# Editing a nanobody against a sulfotransferase domain-containing protein

The target is a sulfotransferase domain-containing protein from Erythrobacteraceae.

Target sequence: MQKWRGSGRQKRSLLAADTDIVIEGFPRSANSWSVRVFAHWQRPRRLRIAHHQHSEAQVLAGVARGMPVILLLRDPADAVRSLNELDGTNLDWGLRRWIAFYRAAEQVIDKVVVATFAQATGDFGSVVKRVNERFGTEFAFGPTDDALFARITARMYDTGFPHAAREPRGAGGLPAMDPALLAAAQALYRRLAARAGAGPT

Starting nanobody, numbered sequentially along the chain: QVQLVESGGGLVRTGGSLRLSCAASGSTSIGLLFKWYRQAPGLQREWIATIYVFFAPKYASSVEGRFTGSRENEETVYLYLNNLEPEDTAVYYCEVLLLETGKTYWGQGTQVTVSS

In silico complex, binder last:
């Protein structure tokens, strides 16, 4: 899934020769949070971050150029359900796109830092630390505490960040996902998530 | 005028369960995070859970695995208390940080009593 508008903001999020880091994942995988926290910690430096294309092509291109890459990874049922709630994306179509994205990313998995949703939202500082160790960079990082959460989340809402409904629906409130697609996506998720727990061995 | 109200407390036997709720009223602001505390007679107030607008909840070790927090909507959260023990007897308090005011607000508390 790709957003393509040609605006100044969209152009800045595209990979370019002066891109400092790629931060990418399937939609609803902590993309906005991770980009904003990362940028916040680098101030007053203004780094160029490639993000929010939600495209395996941007991940692969970043790896091919030897750039630091963070691959954001969320449970496929959670990510696709959240996307459906946001914009009505068909669940099975969403699962197929999730699979396609991460199958492509798997081809370069040894050359990226994988961050699960829990890692990105619970301790993003450790993700950035792993980037520095892996790529020899000196990006700033800090604790992921309630004060940071409040500051960054408030800014996300100030810029119109959409938030999904969080109330549980009844058992029949959401369409069922295709079991075979979900099983395939979950198997892929488990393989990639295993790469988030340890550095390269 | 923001008012934060806890409810759902009561008397329950050992091993029982309760659902506490915390609701902010009089505000259209988003609760960025809610914190649950409890205070047993003669003891200091103890943090037990934090419920975020989109992060997974966090729990104190004393209640982890038995208590579950969830968010109902922008203004209301729940705390499910399971496998209650007499040591869980306390007044349970909620605190909310509201987006628009940048301030925290406390409720008056709800009593939970666990009998043997």
């Amino acid at each position: 899934m790709q957003k393509w508008r040609g605006s100044g903001r969209q152009k800045r999020s595209l990979l370019a020769a002066d891109t400092d880091i790629v931060i990418e994942g399937f939609p609803r995988s902590a993309n906005s949070w991770s980009v904003r926290v990362f940028a916040h910690w680098q101030r007053p430096r203004r780094l160029r971050i490639a993000h929010h294309q939600h495209s395996e092509a941007q991940v692969l291109a970043g790896v091919a150029r030897g750039m630091p890459v963070i691959l954001l990874l969320r449970d496929p049922a959670d990510a696709v359900r959240s996307l459906n709630e946001l914009d009505g994306t068909n669940l099975d179509w969403g699962l197929r796109r999730w699979i396609a994205f991460y199958r492509a990313a798997e081809q370069v998995i040894d050359k990226v830092v994988v961050a699960t949703f829990a890692q990105a939202t619970g301790d993003f500082g450790s993700v950035v630390k792993r980037v520095n160790e892996r790529f020899g960079t000196e990006f700033a990082f800090g604790p992921t505490d309630d004060a940071l959460f409040a500051r960054i989340t408030a800014r996300m809402y100030d810029t119109g960040f959409p938030h999904a409904a969080r109330e549980p629906r009844g058992a029949g409130g959401l369409p069922a996902m295709d079991p075979a697609l979900l099983a395939a996506a979950q198997a892929l998720y488990r393989r990639l998530a295993a790469r988030a727990g340890a550095g390269p061995t | 005028q923001v008012q934060l109200v806890e409810s759902g407390g009561g008397l329950v036997r050992t091993g029982g369960s309760l659902r506490l709720s915390c609701a902010a009223s009089g505000s259209t602001s988003i609760g960025l995070l809610f914190k649950w505390y409890r205070q047993a007679p003669g003891l200091q107030r103890e943090w037990i859970a934090t419920i975020y607008v989109f992060f997974a909840p966090k729990y104190a070790s004393s209640v982890e695995g038995r208590f579950t927090g969830s968010r109902e909507n922008e203004e209301t959260v729940y705390l499910y208390l399971n496998n209650l023990e007499p040591e869980d007897t306390a007044v349970y308090y909620c605190e909310v940080l509201l987006l628009e005011t940048g301030k925290t607000y406390w409720g008056q508390g709800t009593q939970v009593t666990v009998s043997s």

Every structure and outcome here comes from a model's prediction, and none from an experiment.

## Hydrophobic contacts around target F149 and Y157

Problem: Should I expect the binder edits F55L/L99A to boost binding?

Solution: No, expect a decline. In the starting binder, F55 in CDR2 rests against target W33, T121 and F149, while L99 in CDR3 lies on target A154 and Y157. The variant cannot be placed reliably on the target. Both edits remove hydrophobic surface, but this round cannot tell which is responsible. The starting design remains the parent sequence.

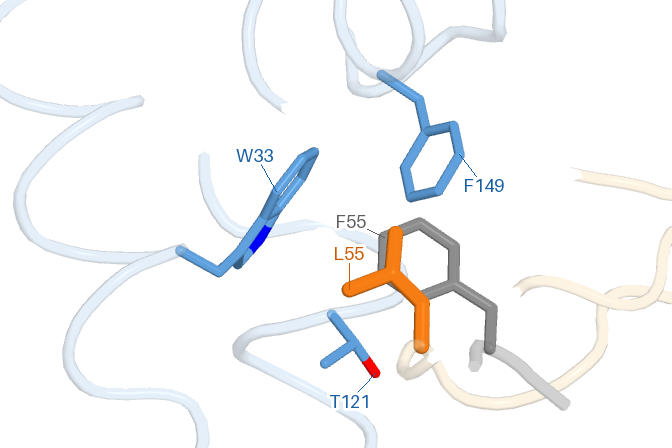
Binder edit F55L beside target W33, T121 and F149, with the old side chain gray, the new one orange and target residues blue. These views use one predicted model apiece and draw its polar contacts as dashes; only those that persist from model to model count as bonds in the text.

Problem: Would the L32V/L97V variant be a stronger or a weaker candidate for binding the target?

Solution: Weaker, the prediction suggests. Binder L32 in CDR1 sits against target T153 and Y157, and binder L97 in CDR3 only grazes target A150. With the valines, no dependable binding position emerges. The shorter side chains may fail to reach the target helix, though their effects cannot be separated.

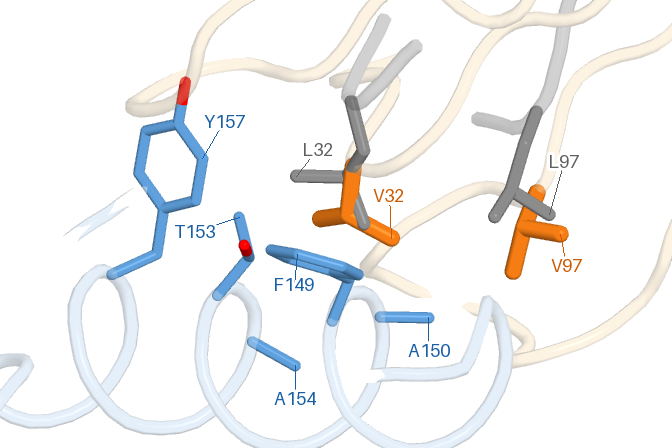
Binder edits L32V/L97V near target A150, T153 and Y157.

Problem: Does the V53I/L97P variant lose affinity for the target?

Solution: Yes, much of the predicted affinity is lost. Binder V53 in CDR2 originally meets target F149, and binder L97 skims target A150; the variant's placement is too uncertain to give new contacts. Proline may distort the base of CDR3, or isoleucine may crowd its site. The parent sequence stays.

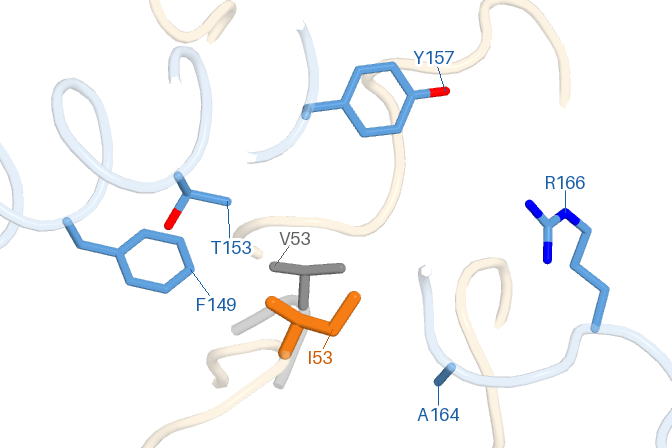
Binder edit V53I near target F149, T153 and Y157.

## The patch around target T121 and D146

Problem: Does F55G/G102K help or hurt?

Solution: It helps predicted binding, and the variant becomes the parent sequence. Without its ring, binder position 55 gives up target W33 and F149 and merely brushes F117 and T121. Neighboring binder F54 now reaches target W33 and T121, and binder L32 gains target A154. In CDR3, binder G102 has no steady partner, whereas K102 forms a salt bridge with target D158. Glycine may let F54 settle in while lysine adds a favorable charge pair, but this round alone cannot divide the credit.

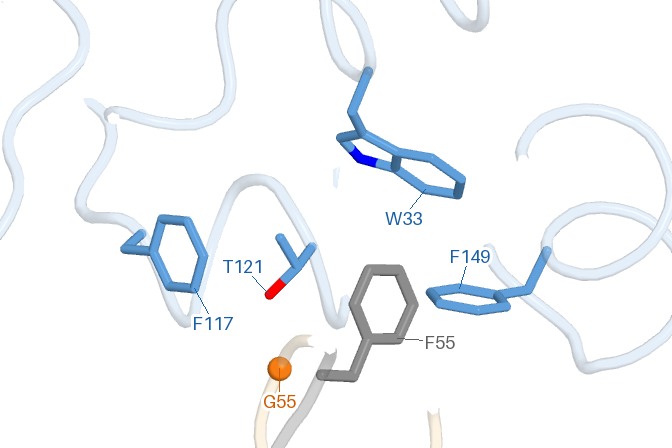
Binder edit F55G beside target W33, F117, T121 and F149.

Problem: Would the T50S/A56P variant bind more weakly than the parent sequence, or more strongly?

Solution: More strongly, by prediction, and both CDR2 edits are carried forward. Binder T50 hardly reaches target D146, but S50 hydrogen-bonds to it. Binder A56 lacks a steady contact, while P56 leans on target A118. Binder K58 also comes to rest against target G122 and hydrogen-bonds to its backbone, although binder L33 loses target F149. Serine may orient its hydroxyl more freely, and proline may steady the loop; either could explain the gain.

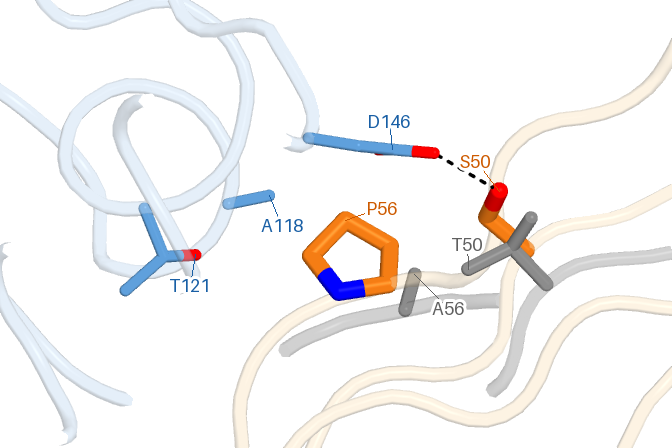
Binder edits T50S/A56P with target A118, T121 and D146.

Problem: Which word fits the G55L/K103Q variant's binding: stronger or weaker?

Solution: Weaker, by a large predicted margin. Binder L55 reaches target W33, T121 and F149, where glycine makes little contact, and binder F54 and P56 also gain partners. However, binder S50 loses its hydrogen bond to target D146, and binder L32 and V53 lose target A154 and F149, respectively. Binder position 103 in CDR3 has no steady contact before or after, so bulk at 55 is the likelier cause. Neither edit is kept.

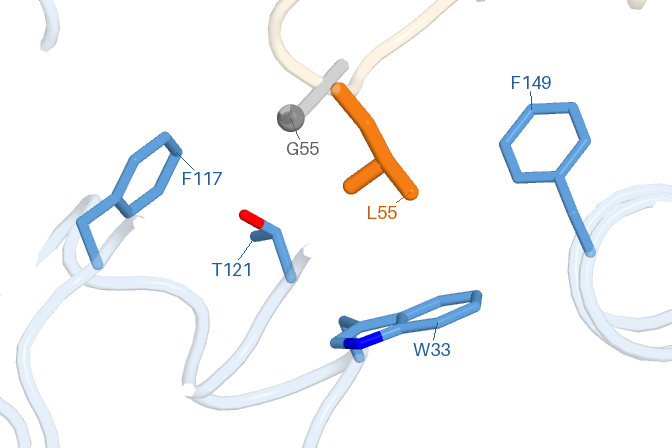
Binder edit G55L beside target W33, F117, T121 and F149.

## The helix face from target D146 to Y157

Problem: Should I expect L33F/L99I to boost binding?

Solution: No, expect a decline from the parent sequence. In CDR1, binder F33 keeps leucine's contact with target D146 and adds F149. Binder I99 keeps target A154 and Y157 and adds T153. Meanwhile, binder L32 loses target A154 and Y157, and binder L97 loses target A150. The new shapes may gain their contacts by lifting neighbors off the helix.

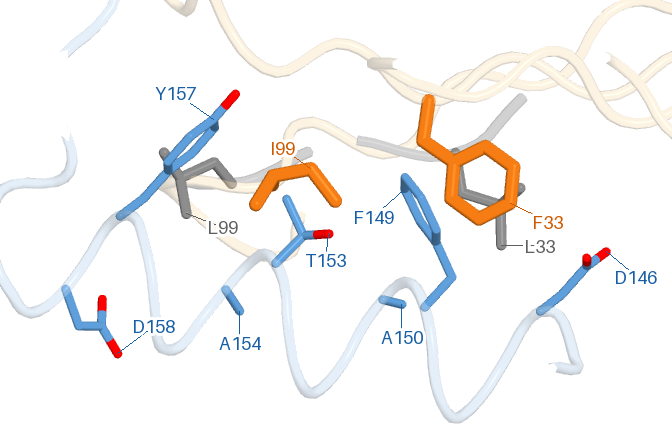
Binder edits L33F/L99I along target D146, F149, T153, A154 and Y157.

Problem: Would the L32M variant be a stronger or a weaker candidate?

Solution: Far weaker, it seems from the model. Binder L32 nestles against target A154 and Y157, but with methionine the complex has no trustworthy arrangement. Both side chains are hydrophobic, so the site probably depends on leucine's branched shape, which the longer, more flexible methionine lacks. Leucine stays.

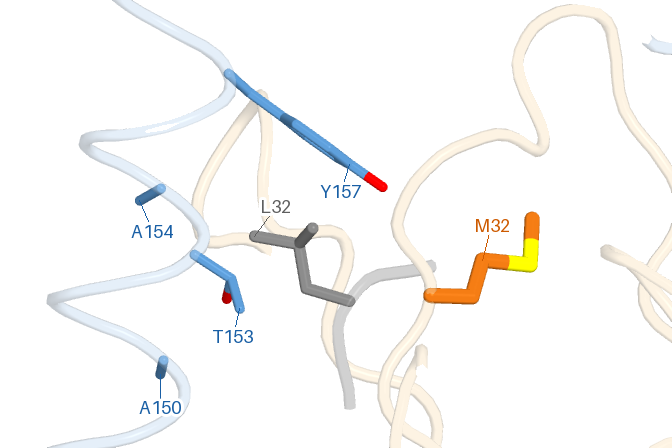
Binder edit L32M near target A150, T153, A154 and Y157.

## CDR2 beside target F117 and T121

Problem: Does the G55F variant lose affinity for the target?

Solution: Yes, predicted affinity drops sharply. Restoring the ring replaces glycine's faint touch with contacts to target W33, T121 and F149. Binder F54 leaves target W33 and picks up Y157, F161 and H163. At target D146, binder S50 loses its hydrogen bond and binder Y52 its close packing. This lone edit shows that glycine is favored in this parent sequence, probably because a ring at 55 competes with F54 and unsettles CDR2.

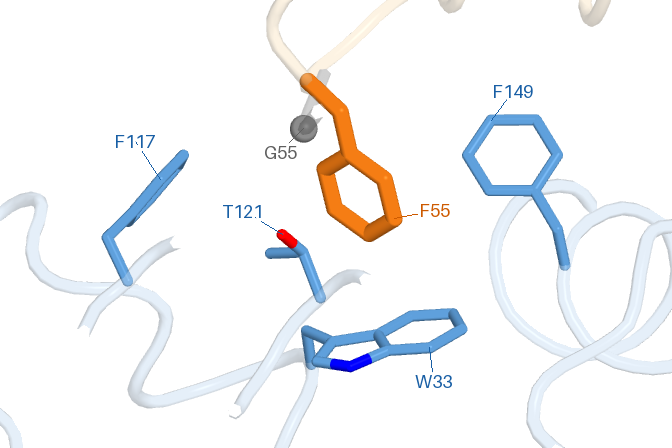
Binder edit G55F beside target W33, F117, T121 and F149.

Problem: Does I30R/G55R help or hurt?

Solution: It hurts modelled binding badly. In CDR1, binder I30 lies against target Y157, whereas R30 only grazes target H163. Unlike glycine, binder R55 hydrogen-bonds to the backbone of target T121, G122 and T144 and presses against F149. Yet binder K58 loses its hold on target G122, and binder F54 trades target M156 for F117. Arginine at 55 may displace K58, and the lost hydrophobic contact at 30 may also matter. Both edits are dropped.

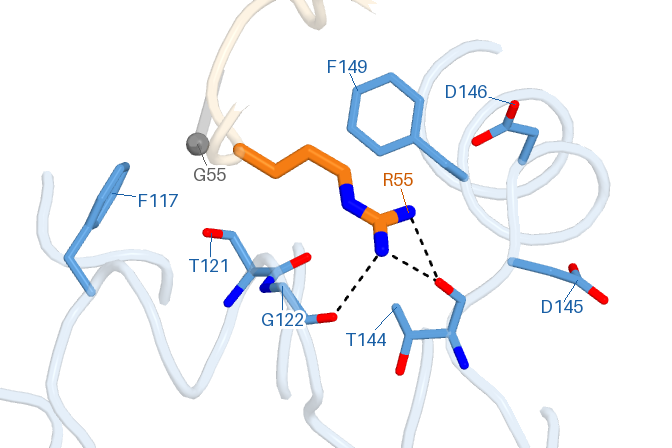
Binder edit G55R among target T121, G122, T144 and F149.

Problem: Would the F54V/P56F variant bind more weakly than the parent sequence, or more strongly?

Solution: Much more weakly, the model suggests. Binder F54 fills a pocket lined by target W33, T121, F149, T153 and M156, which valine scarcely reaches. Binder F56 keeps proline's contact with target A118 and adds F117, but the hydrogen bonds from binder S50 and K58 to target D146 and G122 disappear. An underfilled pocket and a loop altered by losing proline are both plausible causes. The parent sequence stays.

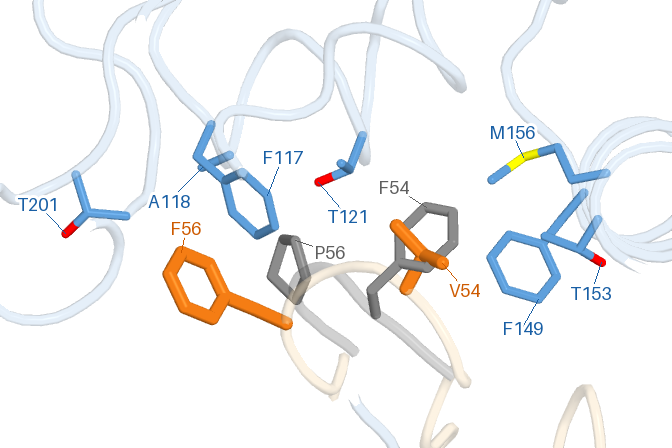
Binder edits F54V/P56F near target F117, A118, F149, T153 and M156.

## Contacts at target D146, A150 and A154

Problem: Which word fits the L97F variant's binding: stronger or weaker?

Solution: Stronger in the prediction, so this becomes the parent sequence. Binder position 97 sits against target A150 both before and after the edit. Alanine's small side chain may leave room for a broad ring to fit more snugly, but the unchanged contacts do not themselves explain the gain.

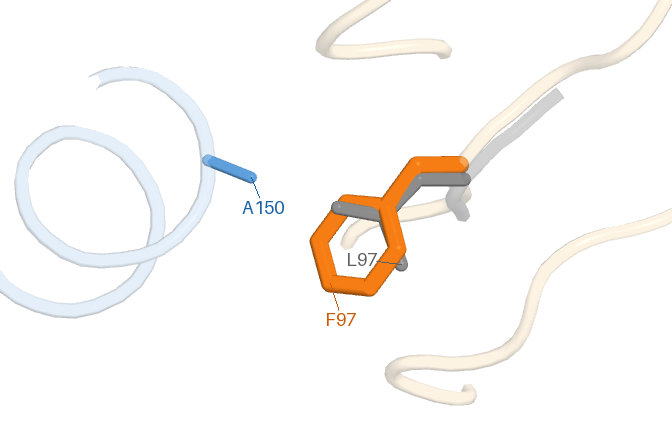
Binder edit L97F beside target A150.

Problem: Should I expect K35R to boost binding?

Solution: No, expect essentially no change. At binder position 35 in CDR1, lysine and arginine both lie against target D146 and form a salt bridge with it. Binder V53 gains target Y157 without evident benefit. Either positive side chain appears to suit the aspartate, and the parent sequence keeps lysine.

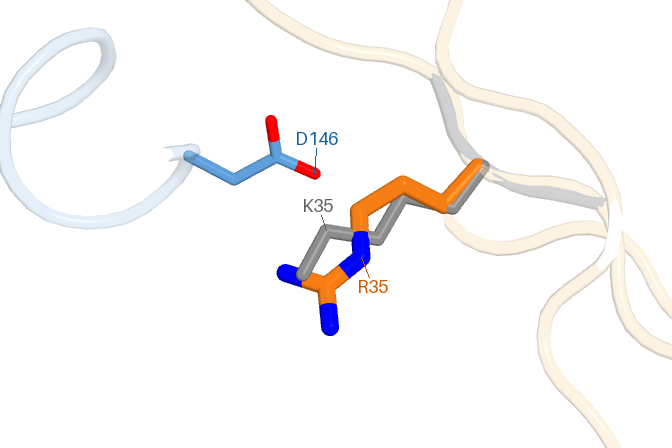
Binder edit K35R beside target D146.

Problem: Would L99I on its own make a stronger or a weaker candidate?

Solution: Weaker, according to the prediction. Both side chains meet target A154 and Y157, but with isoleucine, binder K102 no longer rests on target A154. Branching closer to the backbone may subtly change how CDR3 meets the helix. Leucine stays, and the result suggests that L99I may have contributed to the decline with L33F/L99I.

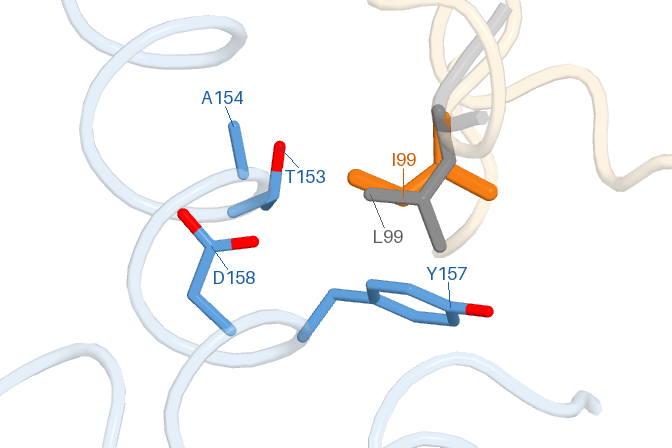
Binder edit L99I near target T153, A154, Y157 and D158.

## The pocket between target W33 and M156

Problem: Does the I30F/F54H variant lose affinity for the target?

Solution: Yes, the computed loss is large, and the nanobody shifts on the target. Binder position 30 moves from target Y157 to F117. Binder H54 sits outside phenylalanine's pocket, against target G122 and P200, while binder P56 and K58 lose target A118 and G122. The more polar histidine may suit the pocket poorly, though the larger residue at 30 could also drive the shift. Neither edit is kept.

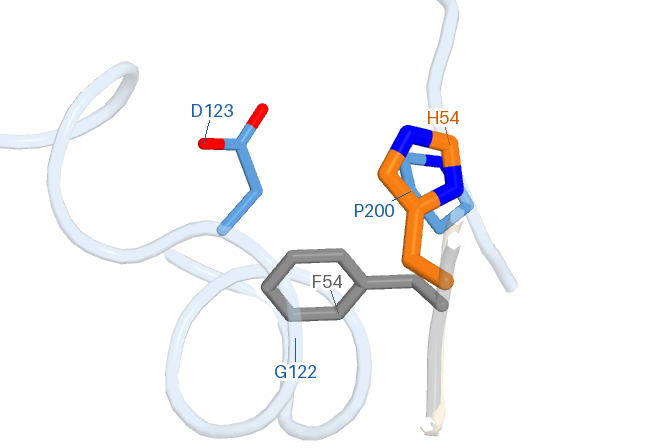
Binder edit F54H near target G122, D123 and P200, with the old binder laid onto the new pose.

Problem: Does F54I/G55I help or hurt?

Solution: It hurts predicted binding greatly. Binder I54 retains target F149 and T153 but loses W33, F117, T121 and M156. Binder I55 engages target F117, T121 and F149 more fully than glycine does, yet binder P56 and K58 again lose target A118 and G122. A pair of medium hydrophobic side chains seems a poor substitute for a ring beside a glycine.

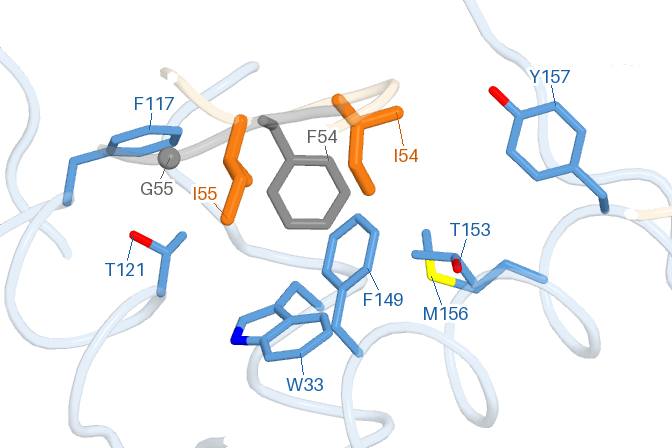
Binder edits F54I/G55I among target W33, F117, T121, F149, T153 and M156.

## The whole interface

The best design carries T50S/F55G/A56P/L97F/G102K. It is predicted to bind far better than the start, with a confidently modelled interface.

Final sequence: QVQLVESGGGLVRTGGSLRLSCAASGSTSIGLLFKWYRQAPGLQREWIASIYVFGPPKYASSVEGRFTGSRENEETVYLYLNNLEPEDTAVYYCEVFLLETKKTYWGQGTQVTVSS

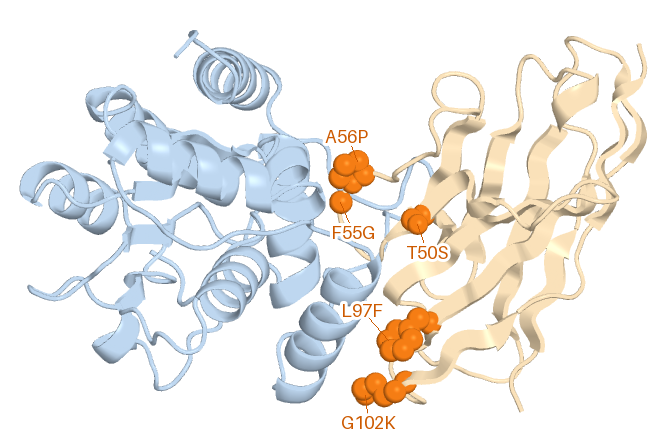
The final complex, with the target pale blue, the binder pale orange and side chains that differ from the start as orange spheres.

The predictions favor phenylalanine at binder position 54, filling the pocket of target W33, F117, T121, F149, T153 and M156, with glycine beside it at 55. Along target A150 to Y157, they favor hydrophobic side chains of particular shapes: leucine at binder 32 and 99 and phenylalanine at 97, with I30 alongside.

The favored polar arrangement surrounds target D146 with hydroxyls from binder S50 and Y52 and with lysine or arginine at 35. Binder P56 meets target A118, binder K58 hydrogen-bonds to the backbone of target G122 and T144, and binder K102 pairs with target D158. S50, P56 and K102 arrive in paired edits, so their individual value remains uncertain.

The predictions argue against bulk at binder 55 and against even conservative swaps such as L32M and L99I. Variants that replace F54 or put proline at 97 also fare poorly, though always alongside another edit. Above all, they disfavor new contacts that come at the cost of the CDR2 hydrogen bonds or the close fit along the target helix.